The target is a bacterial peptidase M15A C-terminal domain-containing protein.

Target sequence: MKYFKMSEFNCKETGENEMDIHFLRRLDRLRELCKFPFVINSGFRSKKHSVEKVKSMPGTHTMGIAADVKVLNASQRYKLLKHAYAMGFKGIGIAKGFVHVDDRVTESKSWIY

Starting nanobody, numbered sequentially along the chain: QVQLQESGGGLVQPGGSLRLSCAASGDKISKYQVGWYRQAPGHQRELVAVKSEDGIEIYTESVKGRFTISRDNARKMVYLQMNSLKPEDTAVYYCNAQRLVTVSGRKRREGYWGQGTQVTVSS

Computed backbone of the complex, before any changes:
């Protein structure tokens, strides 16, 4: 990876990291296109993570194919959304302070938090 | 399904080398992202090195330049060459194989672990 250390994607609650390398390569390219530093608010999540343990089905973070990327302003949000859509990330969640991207295989979805 | 068994751990002095082996049985290992993880007493299991099915390697920073992950798909083996060992490398080392599969139009993560092999680095 050109822009990330693997430890940036460790589960915040357990320290585990079972990220999919192909997703990480796509995220690395997304960061290159966006031309601003990415801060990873969340990467891998263990099944034991407080958000994940209540789910009946594993989420995209538990599958190792998702990341929540911090955005500081409207410019960073716009660039991230523009390039994430263009690269075909199928799950895109929009929050005030971050954008979630994932490589789900189900139908493409965007949502707000 | 994949079963994994590690070997090659042991006691070594600082600066020494070990080669860990992981024998896979069952499904072809060539379809999997393979990896080595370690857990020291009182610590969470941490990633050491991973290698994709198409050969991309990623290492944690503390082992970069000292450790090398490799695989032999024909023999169903995964290796970790560990050079310039330090006391902080002391841990149980686990082999991992994982992939994403599509079953009935849904993506699932398959992940398999070995039982671990002890590496102890002490003077």
């Amino acid at each position: 990876m050109k822009y990330f250390k693997m430890s940036e994607f460790n589960c915040k609650e357990t320290g585990e990291n079972e990220m999919d390398i192909h997703f990480l390569r796509r995220l690395d390219r997304l960061r290159e296109l966006c031309k601003f530093p990415f801060v990873i608010n969340s990467g891998f999540r263990s099944k034991k993570h407080s958000v994940e343990k209540v789910k009946s089905m594993p989420g995209t973070h538990t599958m190792g194919i998702a990341a929540d990327v911090k955005v500081l302003n409207a410019s960073q949000r716009y660039k991230l959304l523009k390039h994430a859509y263009a690269m075909g990330f199928k799950g895109i969640g929009i929050a005030k302070g971050f954008v979630h991207v994932d490589d789900r295989v189900t139908e493409s979805k965007s949502w707000i938090y | 399904q994949v079963q994994l068994q590690e070997s090659g751990g042991g006691l070594v002095q600082p600066g020494g080398s070990l080669r860990l082996s992981c024998a896979a049985s069952g499904d072809k290992i060539s379809k999997y992202q393979v990896g080595w993880y370690r857990q020291a007493p009182g610590h969470q299991r941490e990633l050491v090195a991973v290698k994709s099915e198409d050969g991309i390697e990623i290492y944690t920073e503390s082992v970069k330049g000292r450790f090398t992950i490799s695989r032999d798909n024909a023999r169903k083996m995964v290796y970790l060459q560990m050079n310039s060992l330090k006391p902080e490398d002391t841990a149980v080392y686990y082999c991992n194989a994982q992939r994403l599969v599509t079953v009935s139009g849904r993506k699932r993560r398959e992940g398999y672990w070995g039982q671990g092999t002890q590496v102890t680095v002490s003077s």

All structures and outcomes below were computed, so each comparison reflects a prediction and none rests on a binding experiment.

The first variant combined Ser52Arg in CDR2 with Leu100Phe in CDR3. It was predicted to bind far more weakly than the parent, meaning the best design so far, here the starting nanobody. Ser52 had packed against target Ile21, and Leu100 against target Asp20. Both replacements were bulkier and may have crowded the interface, but the variant could not be placed reliably, and neither swap could be blamed individually.

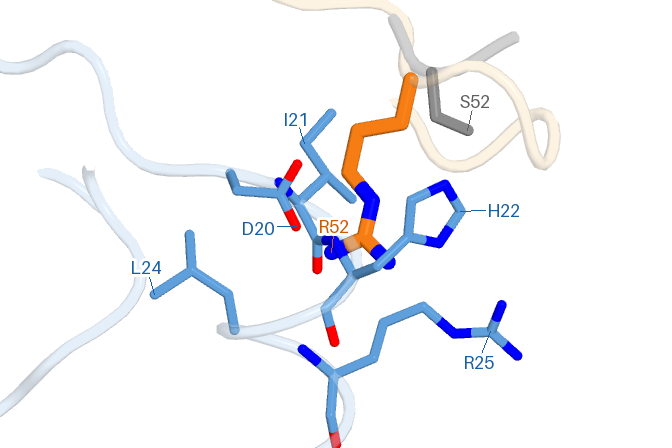
Ser52Arg is overlaid on the parent's pose near target Asp20, Ile21, His22 and Arg25, with the old side chain gray, the new one orange and target residues blue. Only one of the repeated predictions is pictured each time, with dashes for its possible hydrogen bonds; only those that persist from model to model count as bonds in the text.

Asp54Asn, in CDR2, gave lower predicted affinity. Asp54 had grazed target His22 and Arg25, whereas the neutral asparagine grazed only His22. Farther away, binder Gln98 stopped packing on target Glu18. These small changes did not clearly explain the decline.

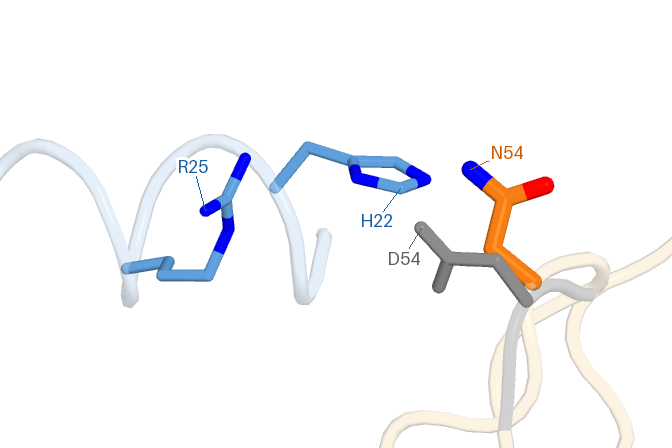
Asp54Asn is shown with target His22 and Arg25.

With Lys51Tyr, also in CDR2, predicted binding was much weaker. Lys51 had made only marginal contact with target Ile21, and no dependable binding geometry emerged for the variant. The aromatic ring may have disturbed the neighboring binder residues Val50 and Ser52, which both packed on that isoleucine.

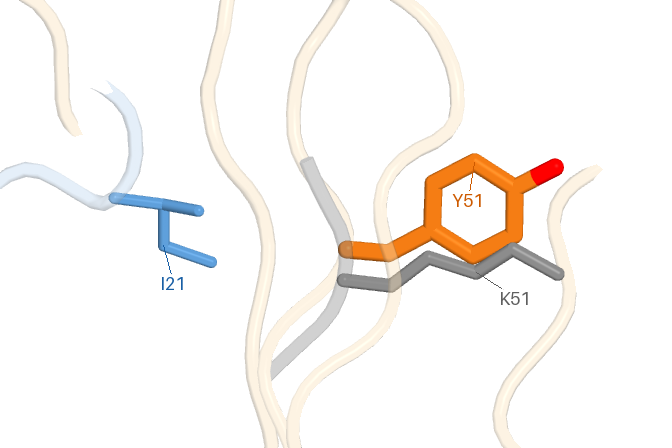
Lys51Tyr is shown with target Ile21.

The CDR3 swap Gln98Arg raised predicted affinity. Gln98 had packed on target Glu18 and hydrogen-bonded to its backbone. Arginine kept the packing but bonded to the backbone of target Met19. Binder Gln33, in CDR1, gave up its own bond to that backbone and gained one to target Asp20, while binder Trp113 lost its packing on Glu18. A long, positively charged hydrogen-bond donor plausibly suited this acidic target loop, although it formed no salt bridge here. This variant became the parent.

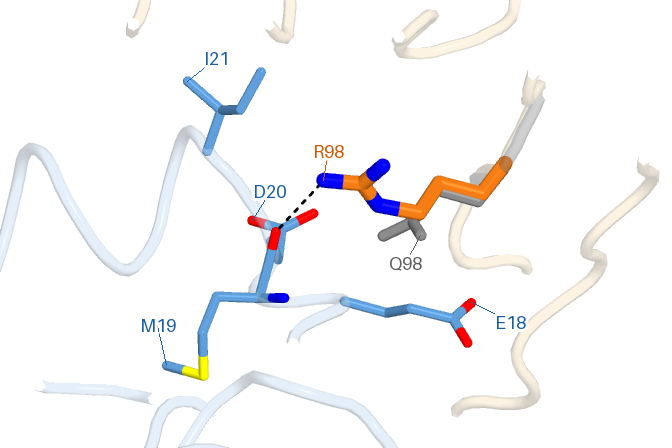
Gln98Arg is shown with target Glu18, Met19, Asp20 and Ile21.

Asp54Gly left predicted binding about the same. In this parent Asp54 only brushed target His22, and glycine made no consistent contact. The acidic side chain therefore appeared dispensable, which argued against lost charge as a simple explanation for the earlier asparagine result. The parent was retained.

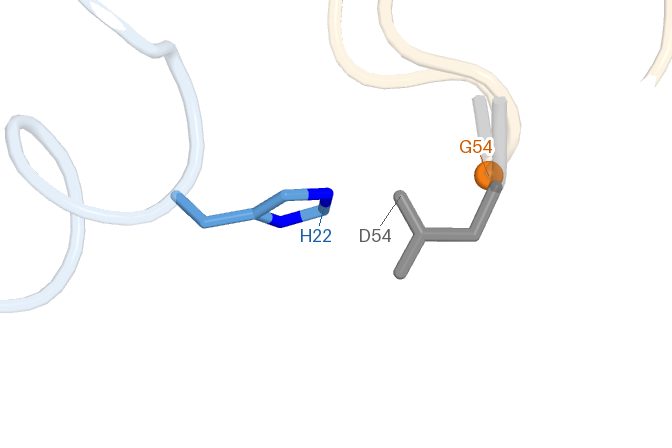
Asp54Gly is shown with target His22.

A variant carrying Leu100Phe and Arg109Thr, both in CDR3, was predicted to bind much more weakly. Phe100 extended the leucine's contact with target Asp20 to target Met63 and Ile65. Arg109, however, had packed on target Glu18, Phe44 and Met63 and formed a salt bridge with Glu18, whereas the short threonine merely grazed Met63. Binder Arg98 traded its bond to target Met19 for a salt bridge with Glu18 and bonds to the Glu18 and Met63 backbones. These gains probably failed to offset the loss of Arg109, though the phenylalanine may also have been harmful.

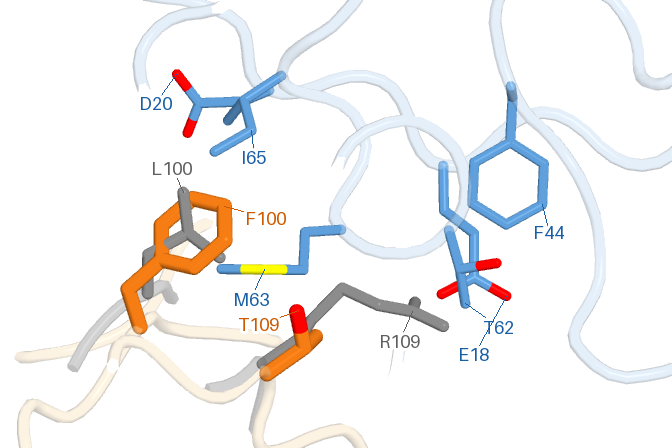
Leu100Phe and Arg109Thr are shown with target Glu18, Asp20, Phe44, Met63 and Ile65.

Predicted affinity was essentially unchanged by Thr102His in CDR3. Histidine packed against target Val105, which threonine had only just reached. The added contact brought no evident benefit, and the swap was not kept.

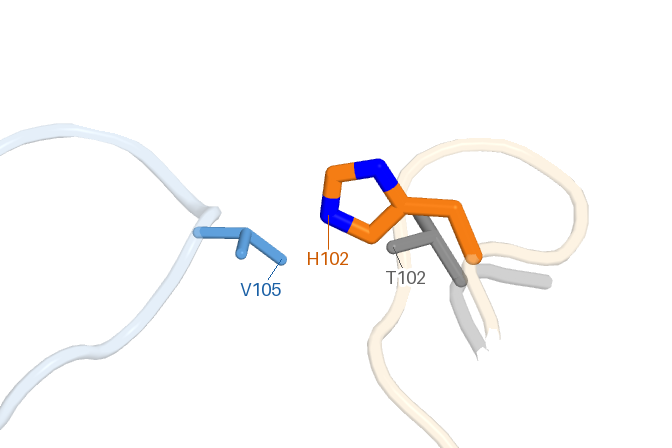
Thr102His is shown with target Val105.

Lys107Arg and Glu110Tyr, made together in CDR3, produced stronger predicted binding. Arg107 preserved the lysine's packing on target Met63 and Val105 and its hydrogen bond to the backbone of target Asp103, and it also reached target Ile65. Neither glutamate nor tyrosine at binder position 110 held a stable contact. Binder Leu100 lost its packing on target Asp20, as did binder Arg109 on target Phe44. The broader arginine tip may have helped, but so might the removal of a negative charge from a loop facing acidic target residues. Both swaps were carried forward.

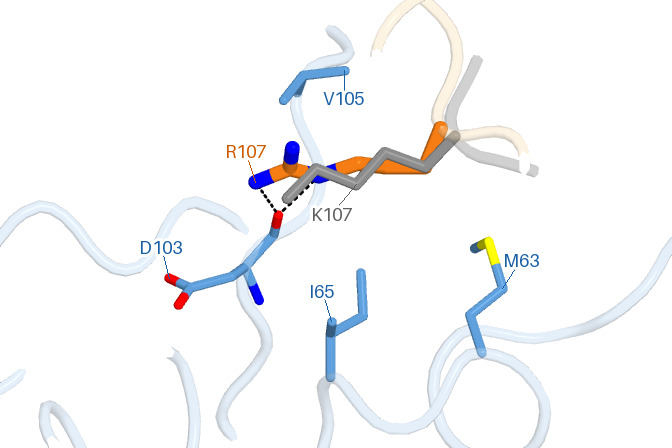
Lys107Arg is shown with target Met63, Ile65, Asp103 and Val105.

Gln33Glu, in CDR1, lowered predicted affinity. Glutamate retained the packing on target Ile21 and the hydrogen bond to its backbone, but the bond to target Asp20 gave way to a close approach between like charges. Because the two side chains are nearly identical in shape, the penalty most likely came from replacing a hydrogen-bond donor with an acid.

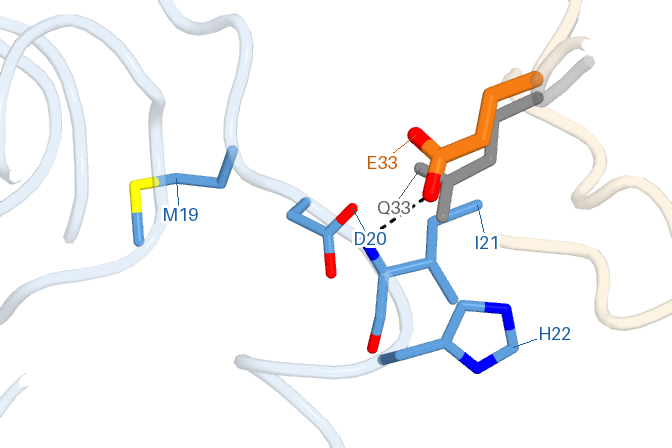
Gln33Glu is shown with target Met19, Asp20, Ile21 and His22.

Leu100Ile made no appreciable difference to predicted binding. The parent's leucine lightly touched target Asp20, Met63 and Ile65, while isoleucine packed on Asp20. Either aliphatic shape seemed acceptable, and leucine stayed.

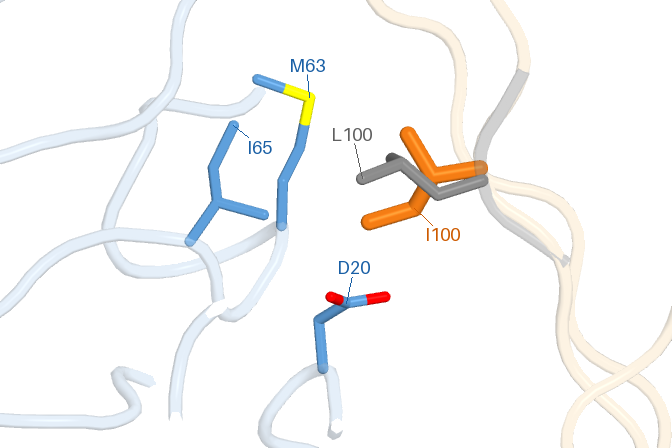
Leu100Ile is shown with target Asp20, Met63 and Ile65.

The CDR3 pair Asn96Arg and Arg98His was predicted to bind more weakly. Arg96 formed a salt bridge with target Glu18, which asparagine had scarcely contacted. His98 only grazed Glu18 and lacked the arginine's bond to the target Met19 backbone, and binder Gln33 switched from target Asp20 back to that backbone. Binder Leu100 regained packing on Asp20, and binder Arg109 bonded to the backbone of target Thr62. A nearby positive charge apparently could not stand in for Arg98, although the two swaps were not separated.

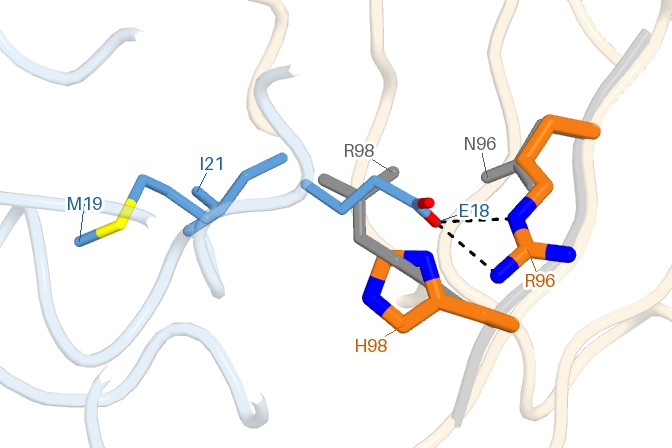
Asn96Arg and Arg98His are shown with target Glu18, Met19 and Ile21.

When Arg98His was combined with Arg107Tyr, predicted affinity was lower. His98 made only glancing contact with target Glu18, Met19 and Asp20. As before, binder Gln33 exchanged Asp20 for the Met19 backbone, and binder Leu100 packed on Asp20. Tyr107 matched the arginine's packing on target Met63, Ile65 and Val105 but lost the bond to the target Asp103 backbone. Each swap removed a positive charge and a backbone hydrogen bond, so either could have contributed.

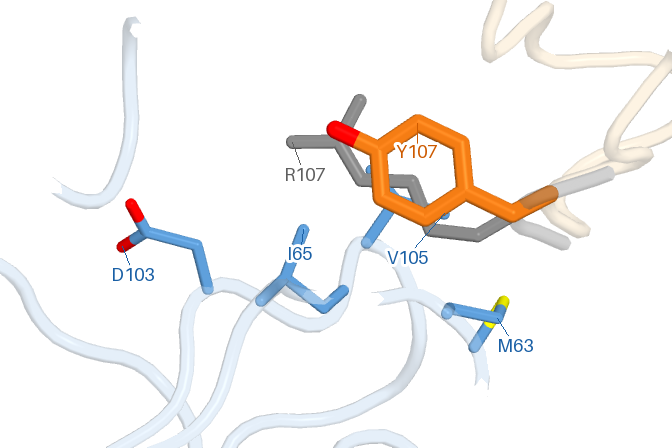
Arg107Tyr is shown with target Met63, Ile65, Asp103 and Val105.

Gln33Ile weakened predicted binding. Isoleucine still packed on target Ile21, but its nonpolar side chain could not reproduce the hydrogen bonds to target Asp20 and the Ile21 backbone. In CDR2, Ser52 and Glu53 also lost their packing on target Ile21 and His22, respectively. Together with the glutamate result, this suggested that the site needed a side chain able to donate a hydrogen bond.

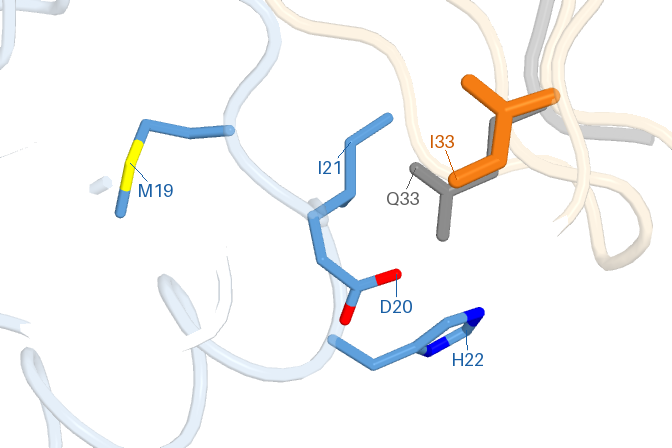
Gln33Ile is shown with target Met19, Asp20, Ile21 and His22.

With Arg98Asn alone, predicted affinity was far lower. Asparagine kept no persistent contact where arginine had engaged target Glu18 and Met19. Binder Gln33 again left target Asp20 for the Met19 backbone, and the only new packing was between framework Gln44 and target Gly15. Reach appeared to matter at position 98, since the longer glutamine and arginine had both bonded to the target backbone, while histidine and asparagine had not.

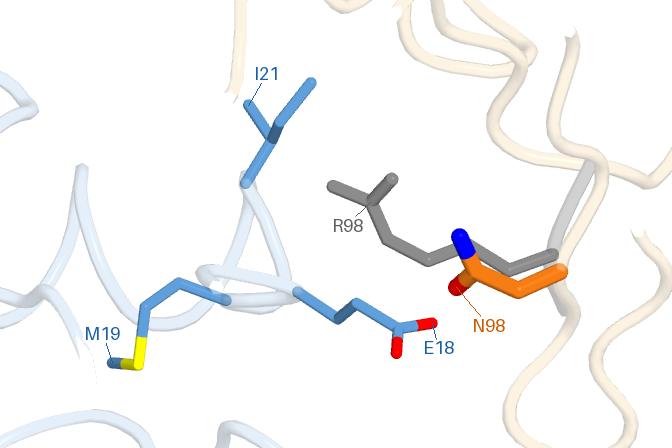
Arg98Asn is shown with target Glu18, Met19 and Ile21.

A variant with Thr102Ile and Gly111Ser, both in CDR3, was predicted to bind more tightly. Ile102 packed on target Val105, as threonine did in this parent, but offered a fully nonpolar surface. Ser111 added a hydrogen bond to target Glu18 where glycine had made no lasting contact. Binder Leu100 and Arg109 recovered their packing on target Asp20 and Phe44, respectively, while binder Arg107 lost its packing on target Ile65. The new bond and the better hydrophobic match were both plausible causes, and the pair passed into the parent together.

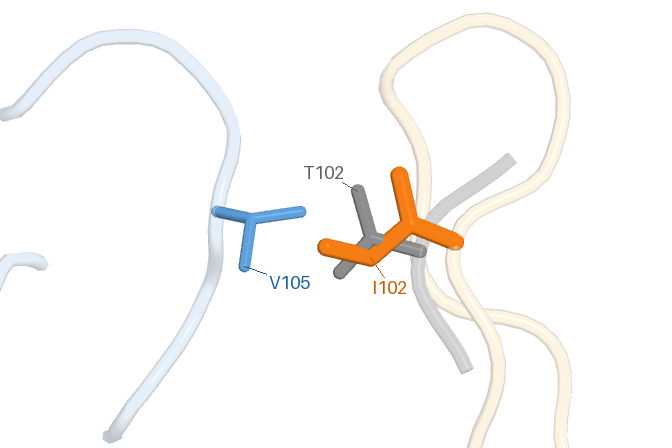
Thr102Ile is shown with target Val105.

Leu100Ile combined with Arg109Glu gave much weaker predicted binding. Leu100 had packed on target Asp20, and Arg109 had held its salt bridge with target Glu18 while packing on target Phe44 and Met63. The variant's position on the target was too uncertain to assign new contacts. Because Leu100Ile had been tolerated in an earlier parent, the likelier cause was the charge reversal at position 109, which would set an acid against Glu18.

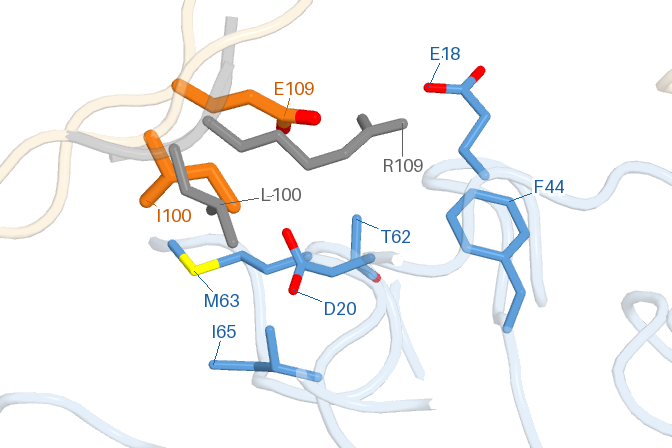
Leu100Ile and Arg109Glu are shown with target Glu18, Asp20, Phe44 and Met63.

For Arg98Asn with Arg109His, predicted affinity was lower. Asn98 only brushed target Glu18 and lacked the bond to the target Met19 backbone, and binder Gln33 once more moved there from target Asp20. His109 lost the salt bridge and the contact with target Phe44, but it still packed on target Glu18 and Met63 and bonded to the target Thr62 backbone. Binder Leu100 also gained packing on Met63. Since Arg98Asn alone had been very costly in an earlier parent, this result did not establish that His109 was itself harmful.

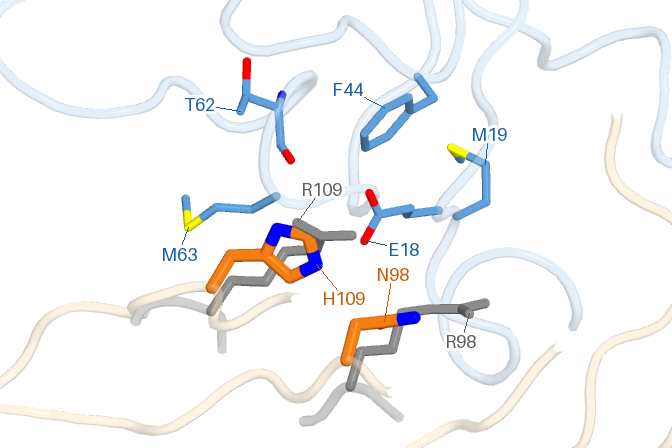
Arg98Asn and Arg109His are shown with target Glu18, Met19, Phe44, Thr62 and Met63.

The best design overall carried Gln98Arg, Thr102Ile, Lys107Arg, Glu110Tyr and Gly111Ser, all in CDR3. It was predicted to bind far more tightly than the starting nanobody, and its interface was modelled with confidence.

Final sequence: QVQLQESGGGLVQPGGSLRLSCAASGDKISKYQVGWYRQAPGHQRELVAVKSEDGIEIYTESVKGRFTISRDNARKMVYLQMNSLKPEDTAVYYCNARRLVIVSGRRRRYSYWGQGTQVTVSS

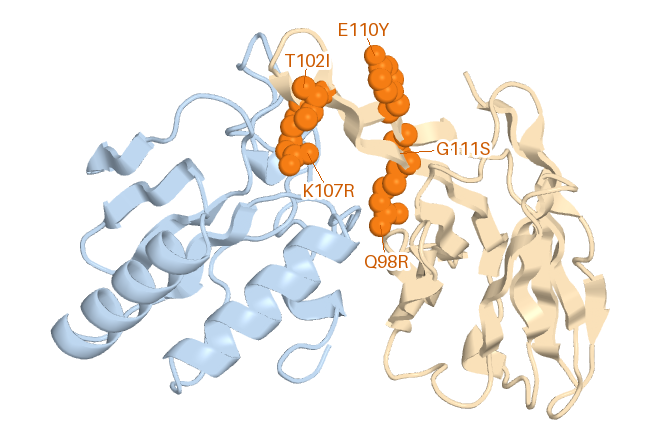
The final complex is shown with the target pale blue, the binder pale orange and the side chains that differ from the start as orange spheres.

Overall, the predictions favored long basic side chains and hydrogen-bond donors facing the target loop from Glu18 to Asp20. The clearest preferences in the binder were arginine at position 98, reaching the target Met19 backbone, and glutamine at 33, bonding to target Asp20 and the Ile21 backbone. Arg109 and Ser111 engaged target Glu18, while Arg107 and Ile102 covered target Val105, with Arg107 also meeting target Met63 and the Asp103 backbone. Support for these four came only from paired swaps. Position 100 accepted leucine or isoleucine.

The remaining interface was largely inherited from the start. Binder Val50, Ser52, Ile56 and Ile58 packed around Ile21 in a target helix, binder Glu53 bonded to target His22, and framework Tyr37, Gln44 and Leu47 met target Asn17, Thr14 and Met6, respectively. The predictions disfavored an acidic or purely nonpolar side chain at binder position 33, a short one at 98, tyrosine at 51 and, for unclear reasons, asparagine at 54. Less certainly, they also argued against arginine at 52, phenylalanine at 100, tyrosine at 107, and threonine or glutamate at 109.